# Side-chain changes in a minibinder against a Saccharopolyspora SRPBCC protein

The starting design was a 63-residue minibinder, modelled with two helices against an SRPBCC family protein from Saccharopolyspora.

Target sequence: MPFYSTKAETDIACSAMDVYSYITNPANWDDGRPVDDPGWTLVPPGRRPAGTTWHEDRGEDWAILEAEPGRRWIVRSVDGSSSVTITYSISEVDGMTHVFRHMEIEVPEEAAIDEHARAAFACSSSGRELVTQIKHALEGARRVVLPDVPLPASTSQTS

Starting binder: MKKRLKEGSKGGDSARFAFFFVRAYIIVEKERPELSIKERVELVEKLMKGDFSSYEEVEEYLR

Backbone model:
Amino acid sequence: MPFYSTKAETDIACSAMDVYSYITNPANWDDGRPVDDPGWTLVPPGRRPAGTTWHEDRGEDWAILEAEPGRRWIVRSVDGSSSVTITYSISEVDGMTHVFRHMEIEVPEEAAIDEHARAAFACSSSGRELVTQIKHALEGARRVVLPDVPLPASTSQTS
Amino acid sequence: MKKRLKEGSKGGDSARFAFFFVRAYIIVEKERPELSIKERVELVEKLMKGDFSSYEEVEEYLR
Repeated sequence: MPFYSTKAETDIACSAMDVYSYITNPANWDDGRPVDDPGWTLVPPGRRPAGTTWHEDRGEDWAILEAEPGRRWIVRSVDGSSSVTITYSISEVDGMTHVFRHMEIEVPEEAAIDEHARAAFACSSSGRELVTQIKHALEGARRVVLPDVPLPASTSQTS
Repeated sequence: MKKRLKEGSKGGDSARFAFFFVRAYIIVEKERPELSIKERVELVEKLMKGDFSSYEEVEEYLR
């Protein structure tokens, strides 16, 4: 079975559990949302066991292959004869969390493409853009952005 | 592919990128054989942001 893969990684200044919760929160997904509410408000996808499945409204069938909160989350999407497996590996050292994302697509042999296309998929910017977005969202939320509280009048402002 | 691409990119998964890439890259390679691999990848990524309802529309756009 021909397969294509790409990988990306980044370091994020937040906890591993914050990264895990962000990645596994369906509000942050581009796709993969279920047709029917599976009760994820009560038990989110990142807390569901391996073997959990759902049907996306665009026709894909999804499964959680592995869920280890704060450490690892693996999901697979199936669309006809093709499948995509997404692996998140997360580790934290001294307040910095390393996120590794691997995406692999398996296609039927009649859809197989040459070695140039394999290199092209591996070089795509999509994974790097995605992990960068995750980093910016989490580091932005963690940092104190001055709230929309009006600044004190100049006579009372100390800085 | 018969499905429209979602707008915007968020944290989570983007399986639809991978499904689209494989099919669209074959079309781009066929219709734009003069482009480098990097240029083809860039074009596929731009096409993913487009409002295509089918891969036939992608072919016609590139032709």

The binder's first helix supplied most of the interface. Its Ala15, Phe17, Ala18, Phe19 and Val22 lay against a largely hydrophobic surface that included the target's Trp62, Val84, Met103, Ile105 and Phe121, while its Arg16 paired with the target's Glu60. The second helix rested Ile37 and Val41 near the target's Ala120. Every structure here, like every gain, loss or neutral result, was computed rather than measured.

## 1. A15S

Computed binding went down with A15S. In the first helix, Ala15 had sat against the target's Trp62 and Val84, whereas the serine mutant could not be placed reliably. A hydroxyl is probably costly to bury against such nonpolar side chains.

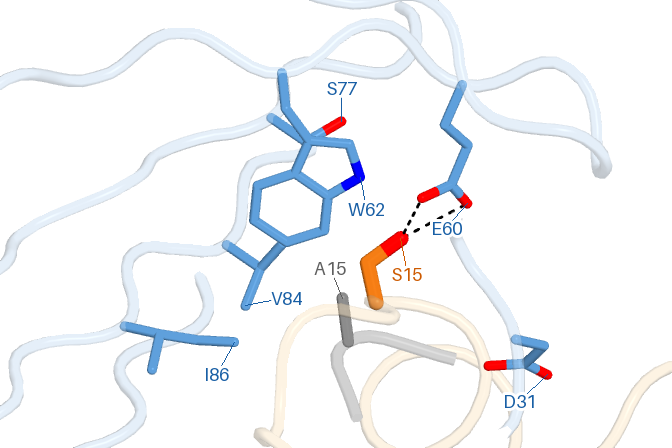
A15S, with the old side chain in gray, the new one in orange and target residues, including Trp62 and Val84, in blue. Dashes in these pictures mark polar contacts in a single prediction; a bond that most other predictions lack is treated as absent in the text.

## 2. R16N

R16N was predicted to impair binding. The binder's Arg16 had formed a salt bridge with the target's Glu60 while lying against the like-charged Arg58. No dependable pose emerged for the mutant, but losing the bridge plausibly outweighed any relief from repulsion.

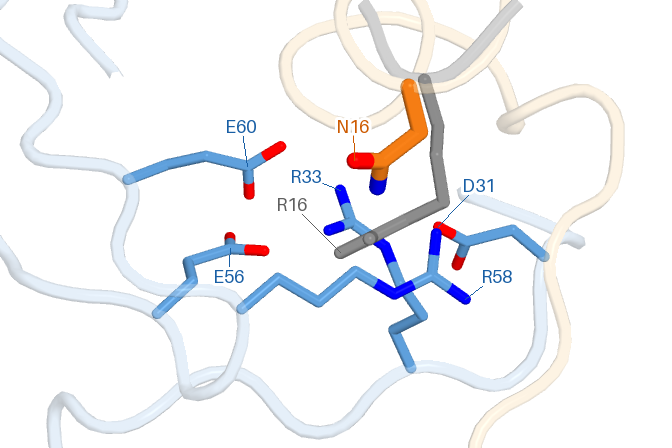
R16N beside the target's Glu56, Arg58 and Glu60.

## 3. K10P

The loop mutation K10P was predicted to be harmless. It removed a lysine near the target's positive Arg33 and set proline against the target's Trp29. The binder shifted, its Arg16 gaining a hydrogen bond to the backbone of target Arg58 and its Phe17 losing touch with target Met103. These changes may have cancelled out, and the starting sequence remained the working design.

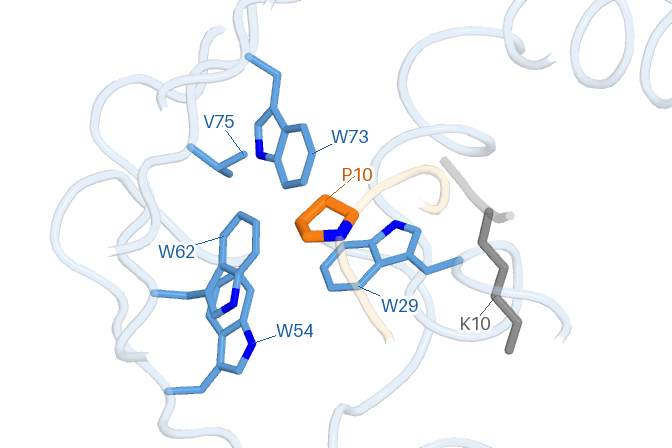
K10P near the target's Trp29 and Trp62, with the old binder laid onto the new pose.

## 4. S14N

Predicted affinity rose with S14N. Ser14, in the binder's first helix, had only grazed the target's Ile86, Arg101, Met103 and Leu130. The longer asparagine hydrogen-bonded to the target's Ser126 and rested against Leu130, which likely steadied the helix. Farther along, the binder's Tyr25 gained contact with target Ile113 and a hydrogen bond to Asp114, and its Ile26 reached target Ala111. This mutant became the working design.

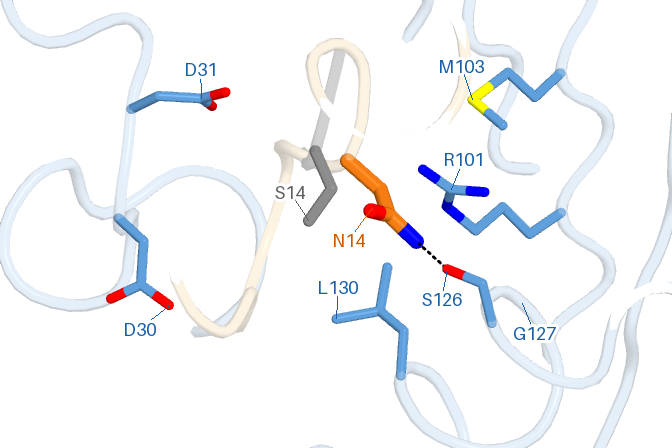
S14N among the target's Arg101, Met103, Ser126 and Leu130.

## 5. F21M/V41L

The pair F21M/V41L was predicted to be severely damaging. The binder's Phe21 had nestled among the target's Ile113, Ala117, Ala120 and Phe121, and its Val41 had met His116 and Ala117. The mutant had no trustworthy placement. Losing the rigid ring, crowding the second helix, or both could have been responsible.

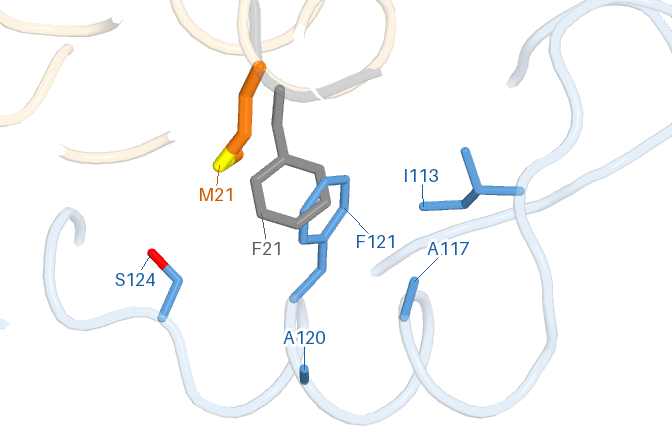
F21M beside the target's Ile113, Ala117, Ala120 and Phe121.

## 6. N14Y

With N14Y, predicted affinity fell. The mutation removed the amide that had bonded to the target's Ser126 and touched Leu130, and the resulting pose was uncertain. Since asparagine outperformed both serine and tyrosine, the site seemed to suit a polar side chain of intermediate length.

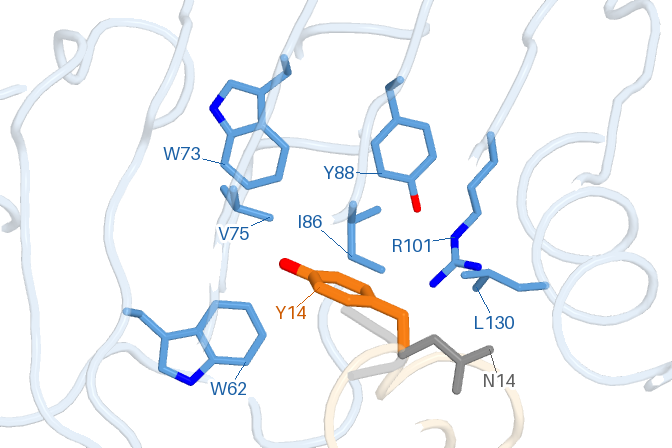
N14Y with the target's Ile86, Tyr88, Arg101 and Leu130.

## 7. R16N

R16N, now made alongside Asn14, again sent computed binding down. In this working design, Arg16 had lain against the target's Asp31 and Arg58 and formed salt bridges with Glu56 and Glu60. The mutant gave no reliable structure, but a short, neutral amide could hardly have replaced those ion pairs.

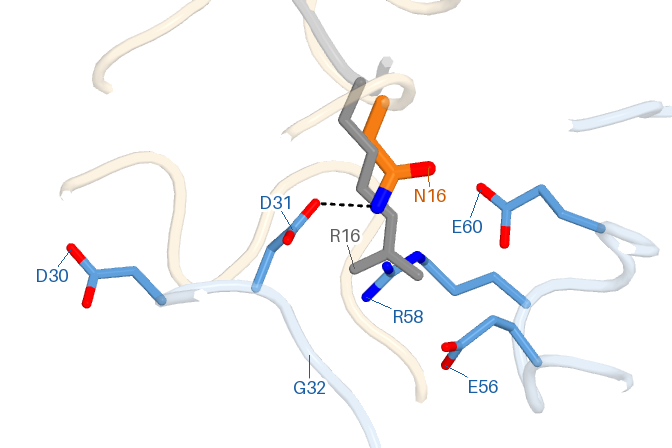
R16N near the target's Asp31, Glu56, Arg58 and Glu60.

## 8. R16E

Reversing the charge with R16E was predicted to be harmful. Glutamate might in principle have paired with the target's Arg58, but it would also have faced Asp31, Glu56 and Glu60. Although the pose was unresolved, this result and those for asparagine suggested that the acidic patch preferred a long, positive partner.

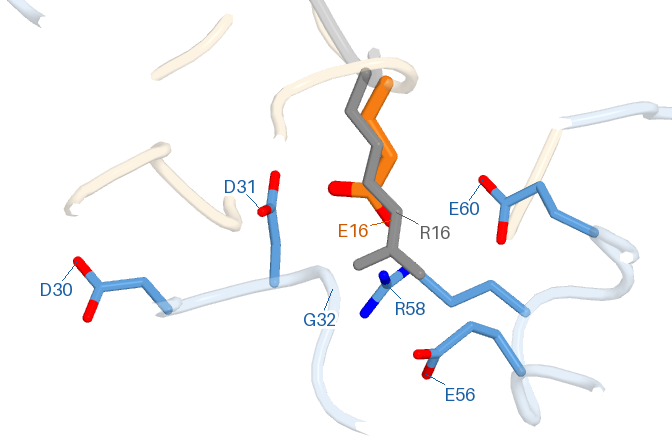
R16E near the target's Asp31, Glu56, Arg58 and Glu60.

## 9. V41T

Computed binding held about steady with V41T. Valine had leaned on the target's His116 and Ala117; threonine met Ala120 instead, and the binder's Val22 picked up target Ile113. Threonine shares valine's size and branching, which may explain the tolerance. The working design kept valine.

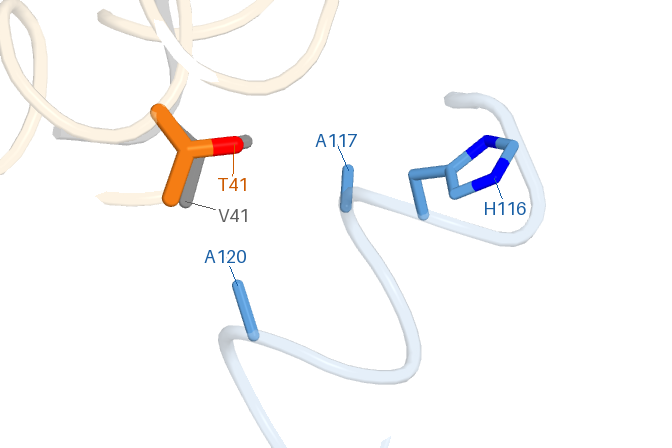
V41T facing the target's His116, Ala117 and Ala120.

## 10. D13N/I26N

Predicted affinity rose sharply with D13N/I26N. The binder's Asp13 had hydrogen-bonded to the backbone of target Asp30, but its charge sat close to Asp31. Neutral Asn13 stayed against the target's Trp29 and Trp62, bonded to the Asp31 backbone, and used its own backbone to bond to target Arg101. Nearby, the backbones of binder Asn14 and Ala15 gained hydrogen bonds to Asp31, as did binder Ser9 to Asp30.

Farther down the helix, Asn26 kept isoleucine's contact with the target's Ala111 and added a hydrogen bond to its backbone. Both the relief of repulsion and this added bond could have helped, but neither mutation was tested alone. Both were carried forward.

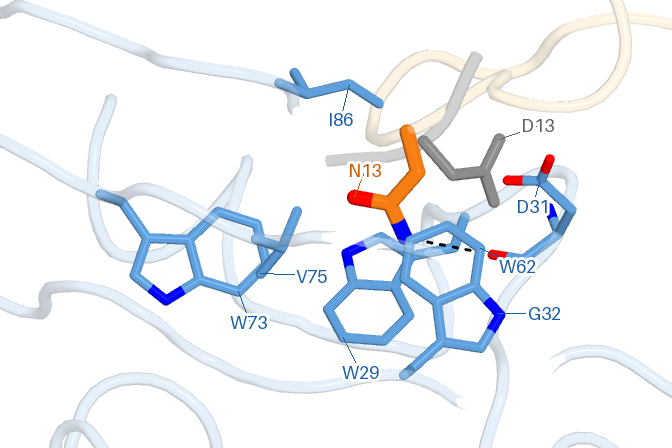
D13N beside the target's Trp29, Asp31 and Trp62.

## 11. I37P

I37P was predicted to be advantageous, and it joined the working design. Proline touched the target's His116 as isoleucine had, and the bond from binder Ser9 to target Asp30 disappeared, so the contacts did not explain the gain. Proline often suits the beginning of a helix and may have stiffened the binder's second one.

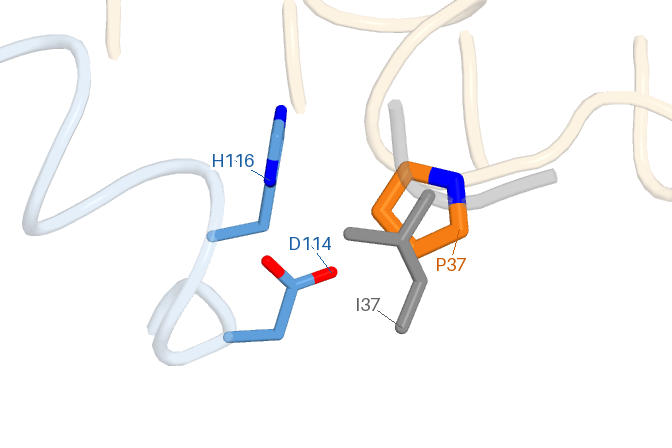
I37P near the target's Asp114 and His116.

## 12. F19V

F19V was predicted to be tolerated, with little change either way. The binder's Phe19 had spread across the target's strands, touching Glu60, Ser77, Asp79, Ser82, Ser83, Val84 and Ile105. Valine merely brushed Asp79, Val84 and Ile105, while the binder's Ala18 gained contact with Val84. The ring perhaps contributed less than its footprint suggested because much of that surface was polar. Phenylalanine stayed.

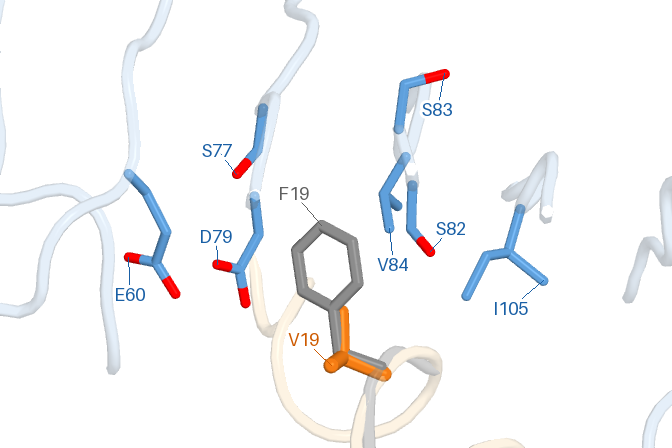
F19V over the target's Asp79, Val84 and Ile105.

## 13. F21I/K38Q

Computed binding went down for F21I/K38Q. Where the binder's Phe21 had covered the target's Ala117, Ala120 and Phe121, isoleucine reached only Phe121. In the second helix, Gln38 retained little of lysine's contact with target His116. The binder's Val22 also lost target Ile113, and its Tyr25 let go of Asp114, although its Ser9 gained Leu130. A looser grip around this target helix was the likely cause, but each mutation's share was unknown.

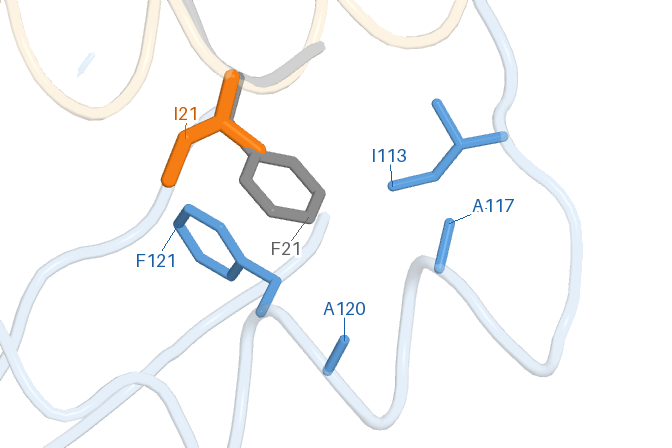
F21I with the target's Ile113, Ala117, Ala120 and Phe121.

## 14. A18L

Predicted affinity fell steeply with A18L. The binder's Ala18 had fitted against the target's Met103, Ile105 and Phe121. Leucine kept those partners and added Val84, but the neighbouring binder residue Phe17 lost Met103 and Phe121. The larger side chain apparently wedged into a space suited to a methyl group and disturbed the aromatic packing beside it.

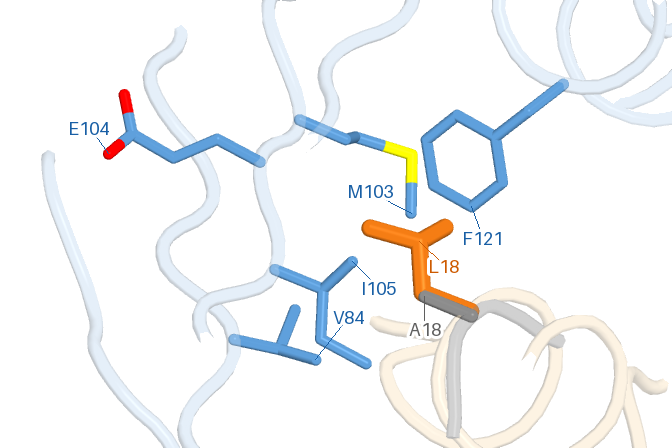
A18L among the target's Val84, Met103, Ile105 and Phe121.

## 15. R4A/A15L

R4A/A15L was predicted to impair binding. The binder's loop residue Arg4 had made no lasting contact, whereas Ala4 touched the target's Arg58 and bonded to it through its own backbone. Leu15 kept the target's Trp62 and Val84 and added Ser77 and Ile86, but lacked alanine's backbone hydrogen bond to target Asp31. Extra bulk may have cost that bond, though the two mutations' effects could not be separated.

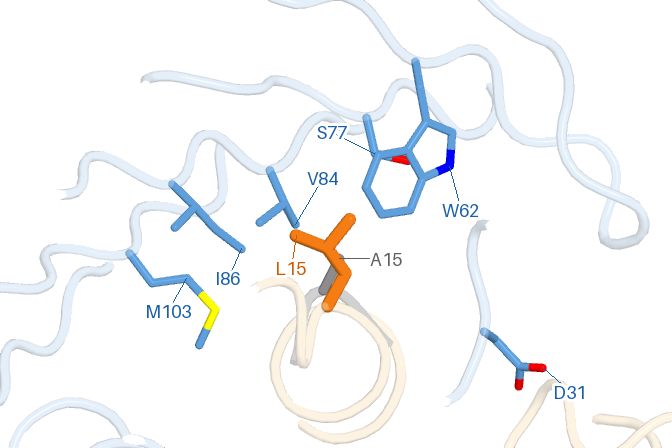
A15L among the target's Asp31, Trp62, Ser77, Val84 and Ile86.

## 16. K6F

K6F left predicted affinity essentially unchanged and was not kept. The loop lysine had only skimmed the target's Asp30, and phenylalanine found no consistent partner, although the backbone of binder Arg4 gained a hydrogen bond to target Arg58. The ring presumably offered little without a surface to cover.

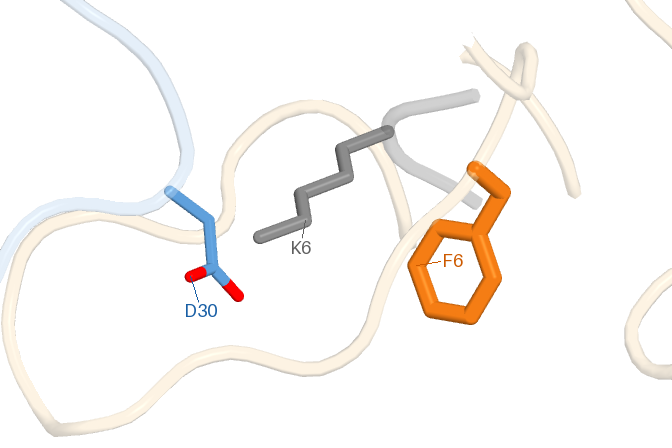
K6F with the target's Asp30.

## 17. K10G

K10G was predicted to be neutral, and the working design retained lysine. That side chain had made only glancing contact with the target's Asp30, and glycine was similarly marginal near Asp30, Leu130 and Gln133. Together with the earlier proline result, this suggested that little depended on the side chain at this loop position.

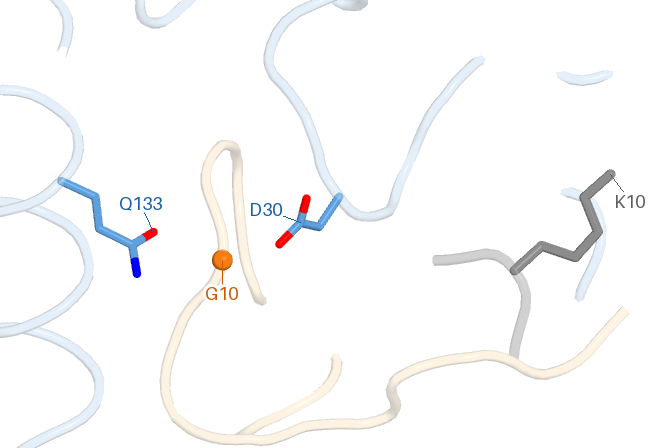
K10G near the target's Asp30 and Gln133, with the old binder laid onto the new pose.

## 18. Y25W/V41L

Computed binding dropped with Y25W/V41L. The binder's Trp25 kept tyrosine's contacts with target Ile113, Asp114 and Ala117 and added His116, but lost the hydrogen bond to Asp114. Its Leu41 held target Ala120 while giving up His116 and Ala117. Either loss could have mattered. V41L had now appeared in two unfavorable pairs, but never alone.

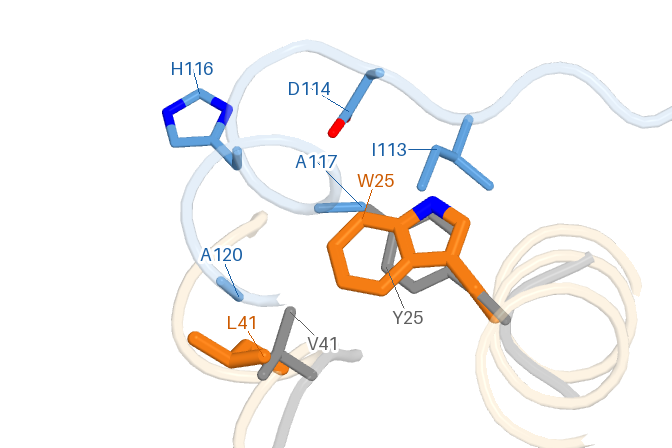
Y25W/V41L beside the target's Ile113, Asp114, His116, Ala117 and Ala120.

## The final design and what the target wants

The best design overall carried D13N/S14N/I26N/I37P. Its predicted binding was far better than that of the starting design, and its modelled interface was well defined.

Final binder: MKKRLKEGSKGGNNARFAFFFVRAYNIVEKERPELSPKERVELVEKLMKGDFSSYEEVEEYLR

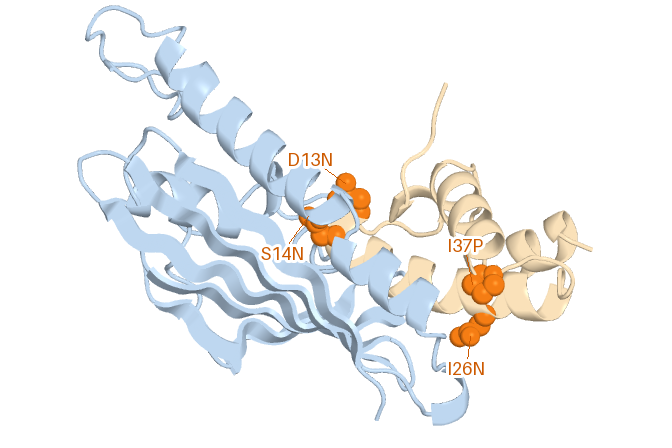
The whole final complex, with the target in pale blue, the binder in pale orange and side chains that differ from the start as orange spheres.

The predictions favored a binder whose first helix lay close against the target's hydrophobic strands. Alanine suited binder positions 15 and 18, with Phe17 and Phe21 packing around the target's Phe121. Leucine at 18 and serine at 15 were disfavored on their own, while the evidence against leucine at 15, or against replacing Phe21, came only from paired mutations.

Around that core, the predictions favored matched polar groups: binder Arg16 for the target's Glu56 and Glu60, Asn14 near target Ser126, and probably Tyr25 for target Asp114. Asparagines at binder positions 13 and 26 were favored as a pair, each bonding to the target's backbone. Acidic side chains near the target's Asp31, Glu56 and Glu60 looked best avoided, as did tyrosine at binder position 14.

On the binder's second helix, proline was preferred at 37, and a compact valine or threonine served at 41. Positions 6, 10 and even the broadly contacting 19 tolerated the substitutions tried. Overall, the predictions favored close fit, compatible charge and well-placed hydrogen bonds over added hydrophobic bulk.